User: The target is a serine hydrolase domain-containing protein from Peronosporaceae, possibly just one domain of it.

Target sequence: MTATRVLSRCTDRKLRLLCLHGMYQDAATFSAKTKPLRGATDVDLVFLDGPFTIVPPILARQSKRPSTSNVASSKAKRVRCAKKKTEFRAWWRPLGIHQEDASNLDGDRDVLINFLREKLDEVGDVDGVVGFSQGASLAAWMCSQQARAELQWSPKLAVLVGSYLGSPQYSLDSGVLPDIASLHVFGSNDYVIPASKSQQVVDIFKQEETIENRVLTSVHTQGHVIPKCDASRELFKSFLSLQQLRLLGKPSISSSTSSESSEREDLAPSEALASQRACVL

Starting minibinder: SAKERILERIERLIEALEEAVDRVQERVKRLGRPTPRLYFLTIVLDNKIAFLEELKDEIEEMEEE

Co-folded model of the target and the binder:
């Protein structure tokens, strides 16, 4: 029984990627949004729900005591519909780009670290992380030396969409682990997370890069989204295929080394990756 | 067919939501930064689009009798 599963993992397993949604999203919503990343057969995506539920700004009136409304509406007439669609979750309660009130940062950090340790233990072997917005900021921190020490785990690859440097509690001051391959995707027209903020994350990852082409960047012209255009889909697929080869040893064009020597620069993947800096519609 | 009409309605809803996203993004651009409300609207509208796209794909894959 166990031996059969081990053999299956050694020969046919997929990359397993931990998927970290943005603020106000959840695992179900993020599963829908990452459909372009899920080629039919090449990766296994593991979605987590952030440990905190957040009251949306539209629903958070002036009152901090919603008990009267909650007591009156404790019956599940309207609420059942909302629960089926989206829970508004986060990895830490709002701080930074859209809230000015700094609170509970250390407490939220302790909760998140314990949550991630438990989830990483539950889900088993995970090769990398995929994150969007707040989830990308968390994923970037998970690539740090500090995160490896606290989680007793580190990713081998990361896909960071609309990332930024989070609060000081999730800084990259400890350094980014140099062997992690990363793809950084962000929008020149992203007015929620400006491209300059995502570039700061890239610059830190590149500073620690010891192997050429481990840190790749693509800028698109859409807003604060996971881009869906054909060029972006090909970029995600190409990056993940390269990591599948690197981490799982799948055969590639490089296995035809007998014809490669003087024409190593002709490989299409590097040309395609170089052109994705200007991913457009 | 009924299937075709349902898919067309879903597509029009997606288009309307995409237009709403564009209007929110223009407002964020004019302000120079998101407000908490505009940030939330951007995320929720995009989530609804993703959900409708998934539903459309599921309906397209259904066999007609």
């Amino acid at each position: 029984m166990t031996a059969t599963r081990v053999l299956s993992r050694c020969t046919d397993r997929k990359l397993r990627l931990l998927c970290l949604h943005g603020m106000y999203q959840d695992a179900a919503t993020f599963s829908a949004k990452t459909k372009p990343l899920r080629g039919a057969t090449d990766v296994d995506l593991v979605f987590l729900d952030g440990p905190f539920t957040i009251v949306p700004p539209i629903l958070a009136r002036q009152s901090k005591r919603p008990s009267t409304s909650n007591v009156a509406s404790s019956k599940a007439k309207r609420v059942r519909c909302a629960k089926k669609k989206t829970e508004f979750r986060a990895w830490w309660r709002p701080l930074g780009i859209h809230q000015e009130d700094a609170s509970n940062l250390d407490g939220d950090r302790d909760v998140l670290i314990n949550f991630l340790r438990e989830k990483l233990d539950e889900v088993g072997d995970v090769d990398g992380v995929v994150g969007f917005s707040q989830g990308a900021s968390l994923a970037a921190w998970m690539c740090s030396q500090q995160a490896r020490a606290e989680l007793q785990w580190s990713p081998k690859l990361a896909v960071l969409v609309g990332s930024y440097l989070g609060s000081p509690q999730y800084s990259l001051d400890s350094g980014v682990l140099p062997d992690i391959a990363s793809l950084h995707v962000f929008g020149s027209n992203d007015y929620v997370i400006p491209a300059s903020k995502s570039q700061q994350v890239v610059d830190i990852f590149k500073q620690e890069e010891t192997i050429e082409n481990r840190v790749l960047t693509s800028v698109h012209t859409q807003g604060h989204v996971i881009p869906k255009c054909d060029a972006s889909r090909e970029l995600f697929k190409s990056f993940l295929s390269l990591q599948q080869l690197r981490l799982l040893g799948k055969p590639s064009i490089s296995s035809s080394t007998s014809s490669e020597s003087s024409e190593r620069e002709d490989l299409a993947p590097s040309e395609a990756l170089a052109s994705q800096r200007a991913c457009v519609l | 067919s009924a299937k075709e009409r349902i898919l067309e309605r879903i597509e029009r809803l997606i288009e309307a939501l995409e237009e709403a996203v564009d209007r929110v993004q223009e407002r964020v651009k004019r302000l120079g930064r998101p407000t908490p409300r505009l940030y939330f609207l951007t995320i929720v509208l995009d989530n609804k689009i993703a959900f409708l796209e998934e539903l459309k794909d599921e309906i397209e894959e259904m066999e007609e009798e």

Every structure and binding outcome here is a prediction from a modeled interface, not a measurement.

What does the binder mutation K29N do to the interaction with the target?

Model: It is predicted to loosen it, so the starting design remains the baseline. K29, in the binder's first helix, rests against target Y191, and the variant has no reliable placement on the target. Lysine's long hydrocarbon stem can lie along an aromatic ring, which the short, polar asparagine probably cannot match.

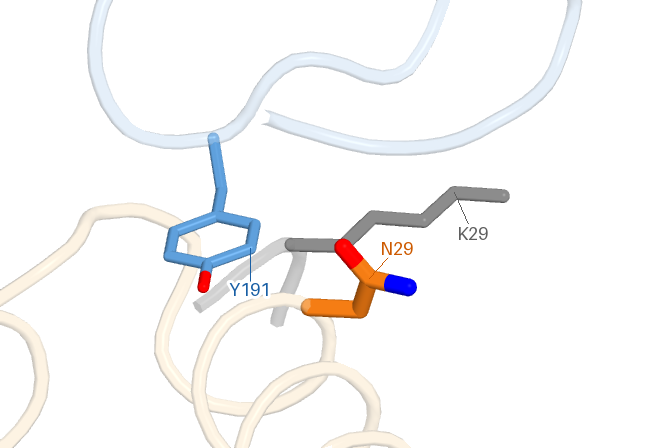
Close-up of K29N near target Y191, with the old side chain gray, the new one orange and the target's residues blue. These views use one predicted model apiece and draw its polar contacts as dashes; the discussion ignores those that don't recur across predictions.

User: Is binding better after V28F and R33L together?

Model: No, predicted binding is worse. V28 in the first helix also leans on target Y191, while the binder's loop residue R33 has no consistent partner. The model cannot settle how the variant docks. Phenylalanine may be too large beside Y191, but the loop's lost charge could also matter.

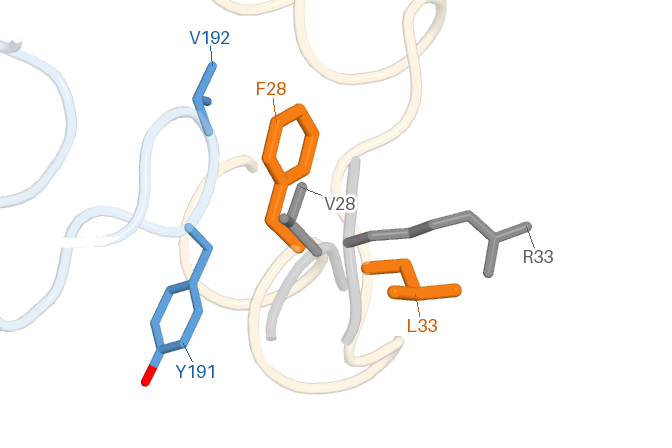
Close-up of V28F and R33L with target Y191 and V192.

User: Where does the P34F variant land relative to the baseline?

Model: Far below it in predicted binding. P34 sits in the loop between the binder's first two helices and touches target V192. With phenylalanine, no convincing complex emerges. Both residues are nonpolar, so the loss may involve proline's compact size or its restraint on the backbone.

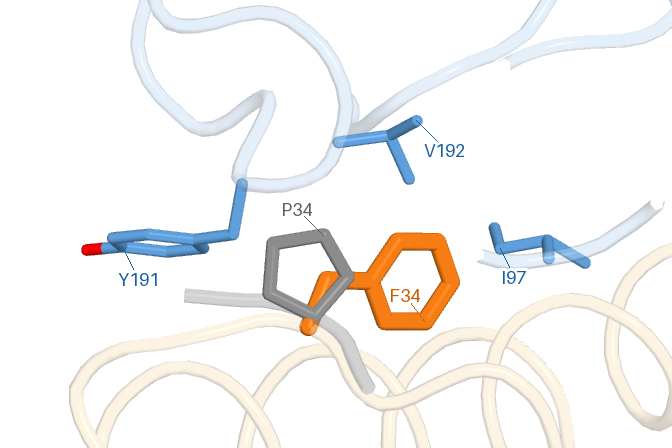
Close-up of P34F with target I97, Y191 and V192.

User: Should N47S with E54L go into affinity maturation?

Model: No, the pair is predicted to undermine binding severely. In the binder's second helix, N47 hydrogen-bonds to target Q25 and nestles against Q25 and T29, whereas E54 only grazes target A32 and K35. The variant's position is uncertain. Serine may be too short to replace asparagine, though the two mutations cannot be judged separately.

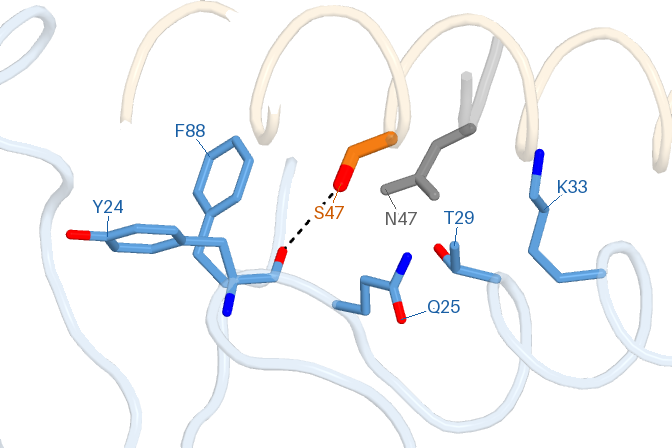
Close-up of N47S with target Y24, Q25, T29, K33 and F88.

User: Does the Y39K variant gain or lose affinity?

Model: It loses a great deal of predicted affinity. Y39, early in the second helix, fits against target M23, Y24 and V192 and hydrogen-bonds to target S133. Lysine leaves the model without a dependable arrangement. A flexible, charged side chain is probably a poor substitute for a ring among these largely nonpolar neighbors.

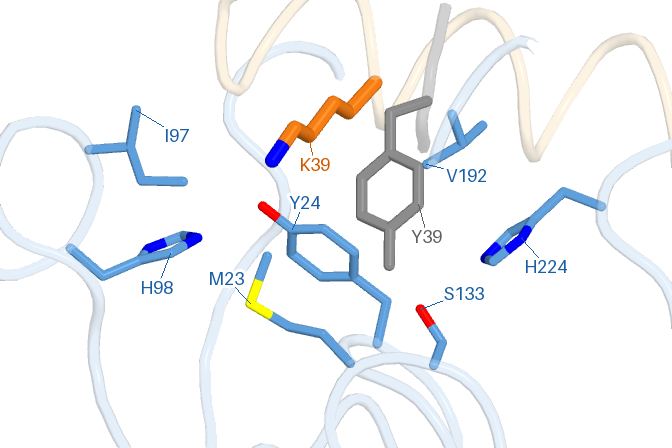
Close-up of Y39K with target residues including M23, Y24, S133 and V192.

User: What does Y39L do to the interaction?

Model: It loosens it sharply in the prediction, again with no trustworthy docking. Leucine is hydrophobic, but it lacks both the flat ring that meets target M23, Y24 and V192 and the hydroxyl that reaches S133. Nonpolar character alone seems insufficient here.

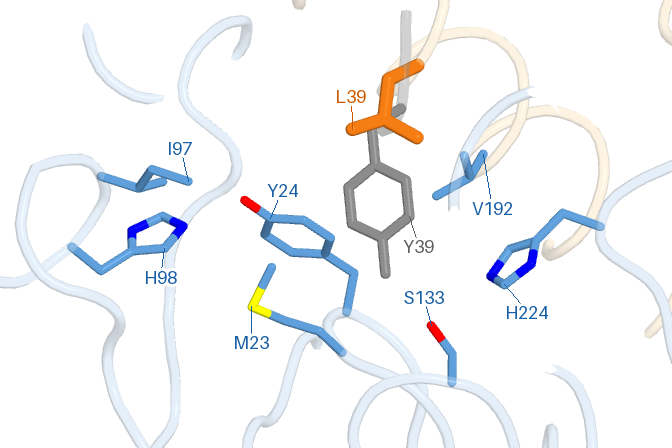
Close-up of Y39L with target residues including M23, Y24, S133 and V192.

User: Is binding better after E53Y?

Model: No, it is computed to be much worse. E53, farther along the second helix, forms a salt bridge with target K228. Tyrosine removes the negative charge and adds bulk, and the bound arrangement becomes unclear. That suggests the target's lysine prefers an acidic partner.

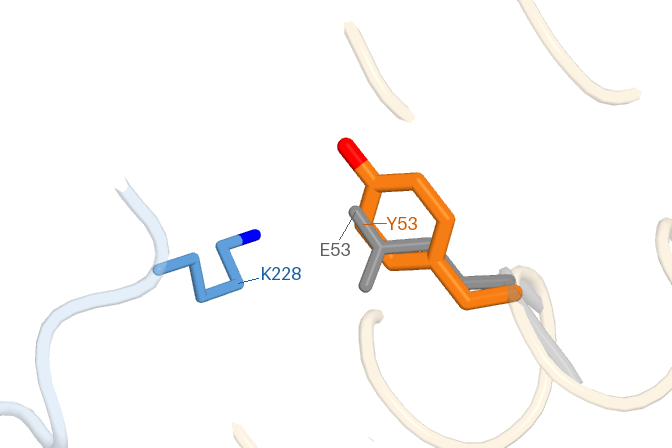
Close-up of E53Y near target K228, with the variant laid onto the earlier design's pose.

User: Where does a variant with I43Y and E53F land relative to the baseline?

Model: Far below it, by prediction. I43 in the second helix sits against target Y24, Q25 and F132, and E53 pairs with target K228. The variant finds no clear seat. Tyrosine could crowd the site around I43, but phenylalanine also gives up the charge at 53, so neither can take the blame alone.

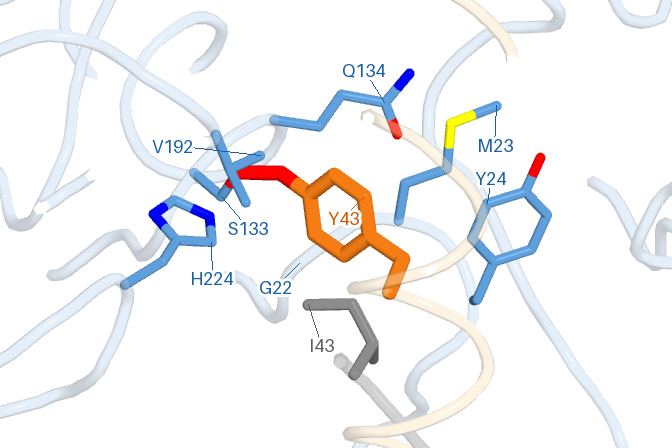
Close-up of I43Y with target residues including M23, Y24, S133 and H224.

User: Should P34Y with Y39F go into affinity maturation?

Model: No, together they are expected to weaken binding greatly, and their modeled complex is unreliable. The loop proline touching target V192 becomes a large aromatic, while binder residue 39 keeps its ring but drops the hydroxyl that bonds to target S133. The P34F result makes the loop mutation a plausible cause, leaving the effect of Y39F unresolved.

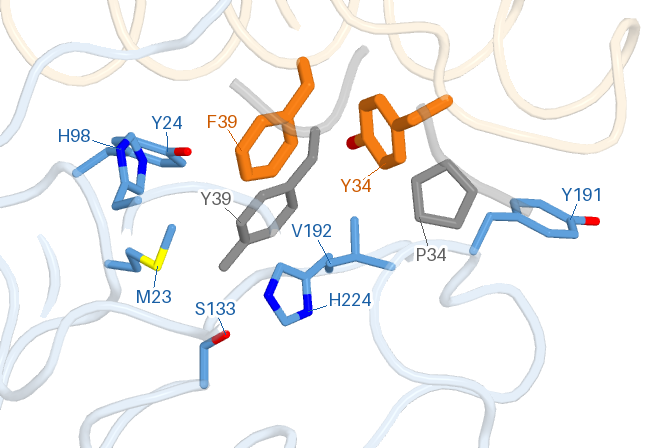
Close-up of P34Y and Y39F with target residues including M23, Y24, S133, Y191 and V192.

User: Does the A50G variant gain or lose affinity?

Model: It gains a great deal of predicted affinity and becomes the baseline. A50 in the second helix presses against target A32 and K33, which glycine only brushes. Elsewhere, binder P36 gains contact with target I97, and binder D46 gains a hydrogen bond to target K33 involving the backbone.

Glycine usually destabilizes a helix, and here it reduces local contact too. One interpretation is that removing the methyl group lets the binder settle more favorably against the target's helix, improving the fit at other positions.

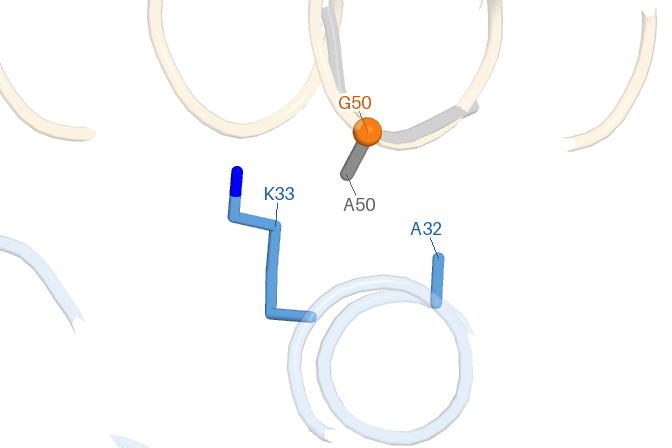
Close-up of A50G with target A32 and K33.

User: With A50G carried forward, what does P34E do to the interaction?

Model: It is predicted to loosen it drastically. The loop proline still touches target V192 in the baseline, but the glutamate variant has no well-defined binding position. Charged and aromatic replacements have now both fared badly, which points toward proline's own shape and rigidity.

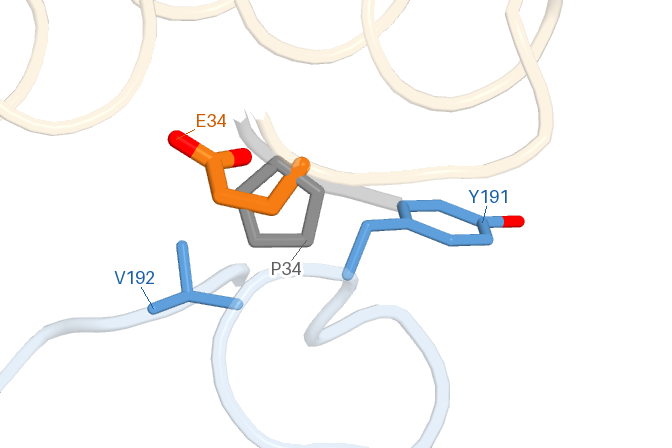
Close-up of P34E with target Y191 and V192.

User: Is binding better after I49F?

Model: No, modeled binding is far worse. I49 in the second helix makes only glancing contact with target K228, yet phenylalanine there leaves the docking unresolved. So little contact does not explain so large a loss. The ring might disturb the binder's own packing.

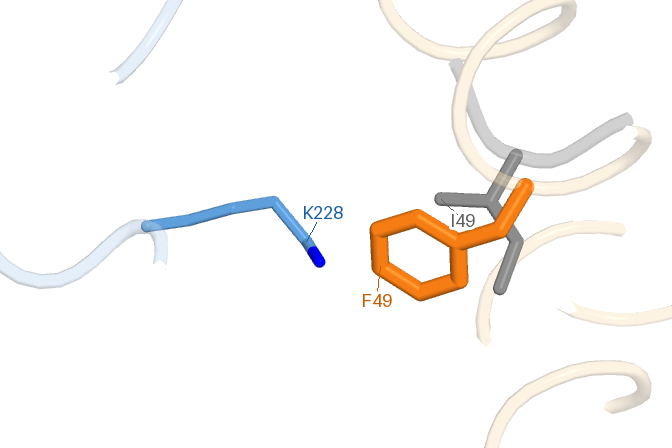
Close-up of I49F near target K228.

User: Where does the I43F variant land relative to the baseline?

Model: Its predicted binding falls far below, and the model cannot place it with confidence. Isoleucine here lies against target Y24, Q25 and F132. This step isolates an aromatic replacement at 43 and, in keeping with the earlier pair containing I43Y, suggests that the site suits a compact, branched side chain better than a ring.

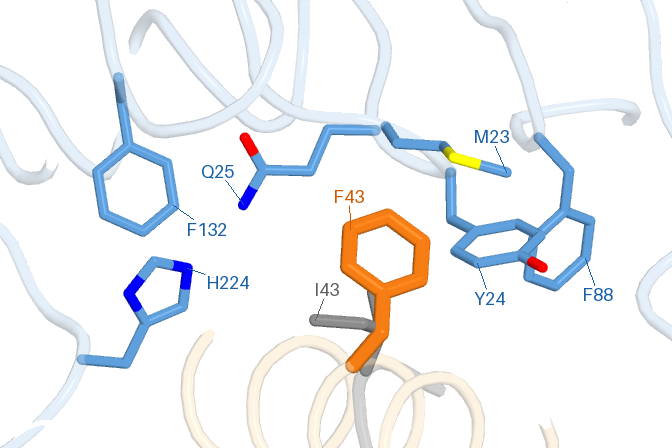
Close-up of I43F with target residues including Y24, Q25 and F132.

User: Should E53N go into affinity maturation?

Model: No, it is predicted to weaken binding. E53 lies against target K228 and forms a salt bridge with it, while the shorter, neutral asparagine hardly reaches it. Binder N47 gains a hydrogen bond to the backbone of target Y24, but binder D46 loses its backbone hydrogen bond to target K33. Every replacement tried at 53 removes the charge and appears in a lower-ranked design, supporting a role for the salt bridge.

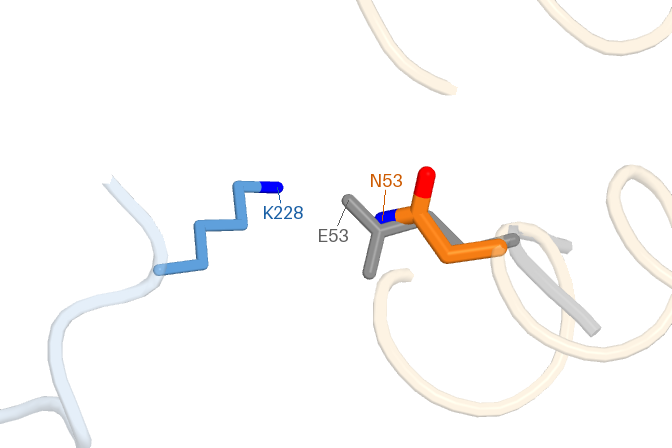
Close-up of E53N near target K228.

User: Does a variant with P36A and F40I gain or lose affinity?

Model: It suffers a large loss of predicted affinity. P36, at the start of the second helix, touches target P57 and I97, and binder F40 spans target Y24, P56, P57, I58 and F88. No credible binding arrangement remains. Both replacements offer less nonpolar surface, which may leave this broad patch poorly covered, though their separate effects are unknown.

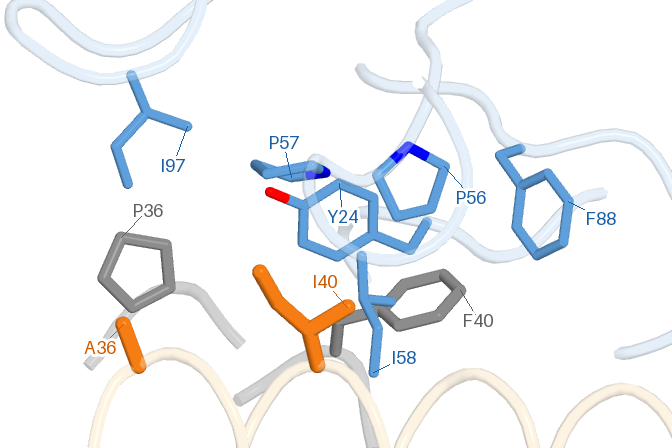
Close-up of P36A and F40I with target Y24, P56, P57, I58, F88 and I97.

User: What do V28I and Y39F together do to the interaction?

Model: They are predicted to tighten it, and this variant becomes the baseline. Binder I28 keeps valine's contact with target Y191. Binder F39 still fits against target M23, Y24 and V192, although the hydrogen bond to S133 is gone. Binder N47 also gains a hydrogen bond to the backbone of target Y24.

Isoleucine may fill the space beside Y191 better without the bulk of a ring, but neither mutation can claim the gain alone. The hydroxyl at 39 appears dispensable in this setting, suggesting that the missing ring is what hurts Y39K and Y39L.

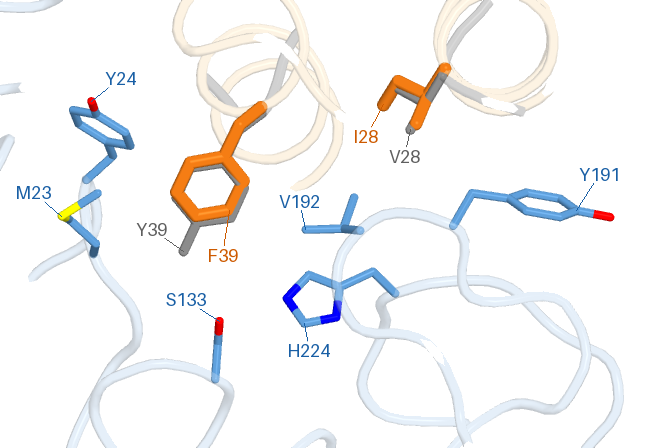
Close-up of V28I and Y39F with target residues including M23, Y24, S133, Y191 and V192.

User: Which design is best overall?

Model: The one carrying V28I, Y39F and A50G. Its predicted binding is far better than the starting design's, and its interface is modeled with confidence.

Final sequence: SAKERILERIERLIEALEEAVDRVQERIKRLGRPTPRLFFLTIVLDNKIGFLEELKDEIEEMEEE

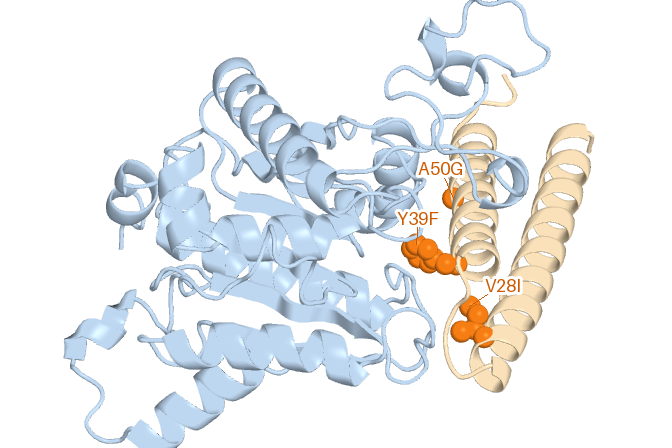
The whole final complex, with the target pale blue, the binder pale orange and the side chains that differ from the start as orange spheres.

User: What does this target want from a binder?

Model: The predictions favor an interface carried mainly by the binder's second helix. Its nonpolar center has an aromatic ring at 39 against target M23, Y24 and V192, with F40 covering target Y24, P56, P57, I58 and F88. Compact I43 meets target Y24 and Q25, and P36 meets target I97. From the first helix, a branched aliphatic residue at 28 and the long lysine at 29 rest on target Y191.

The favored polar contacts join binder N47 to target Q25 and the Y24 backbone, D46 to target K33, and E53 to target K228. Position 50 does better with glycine than alanine, the largest predicted gain in any step. The support for 28, 36, 40 and 47 is less direct, since each changes only alongside another mutation, and D46 is never varied.

The predictions argue against replacing the loop proline at 34, putting lysine or leucine at 39, shortening K29 to asparagine, or removing the charge at 53. They also disfavor new aromatic rings at 43 and 49, and possibly 28. This target appears to reward rings at 39 and 40, with compact side chains and well-placed polar partners around them.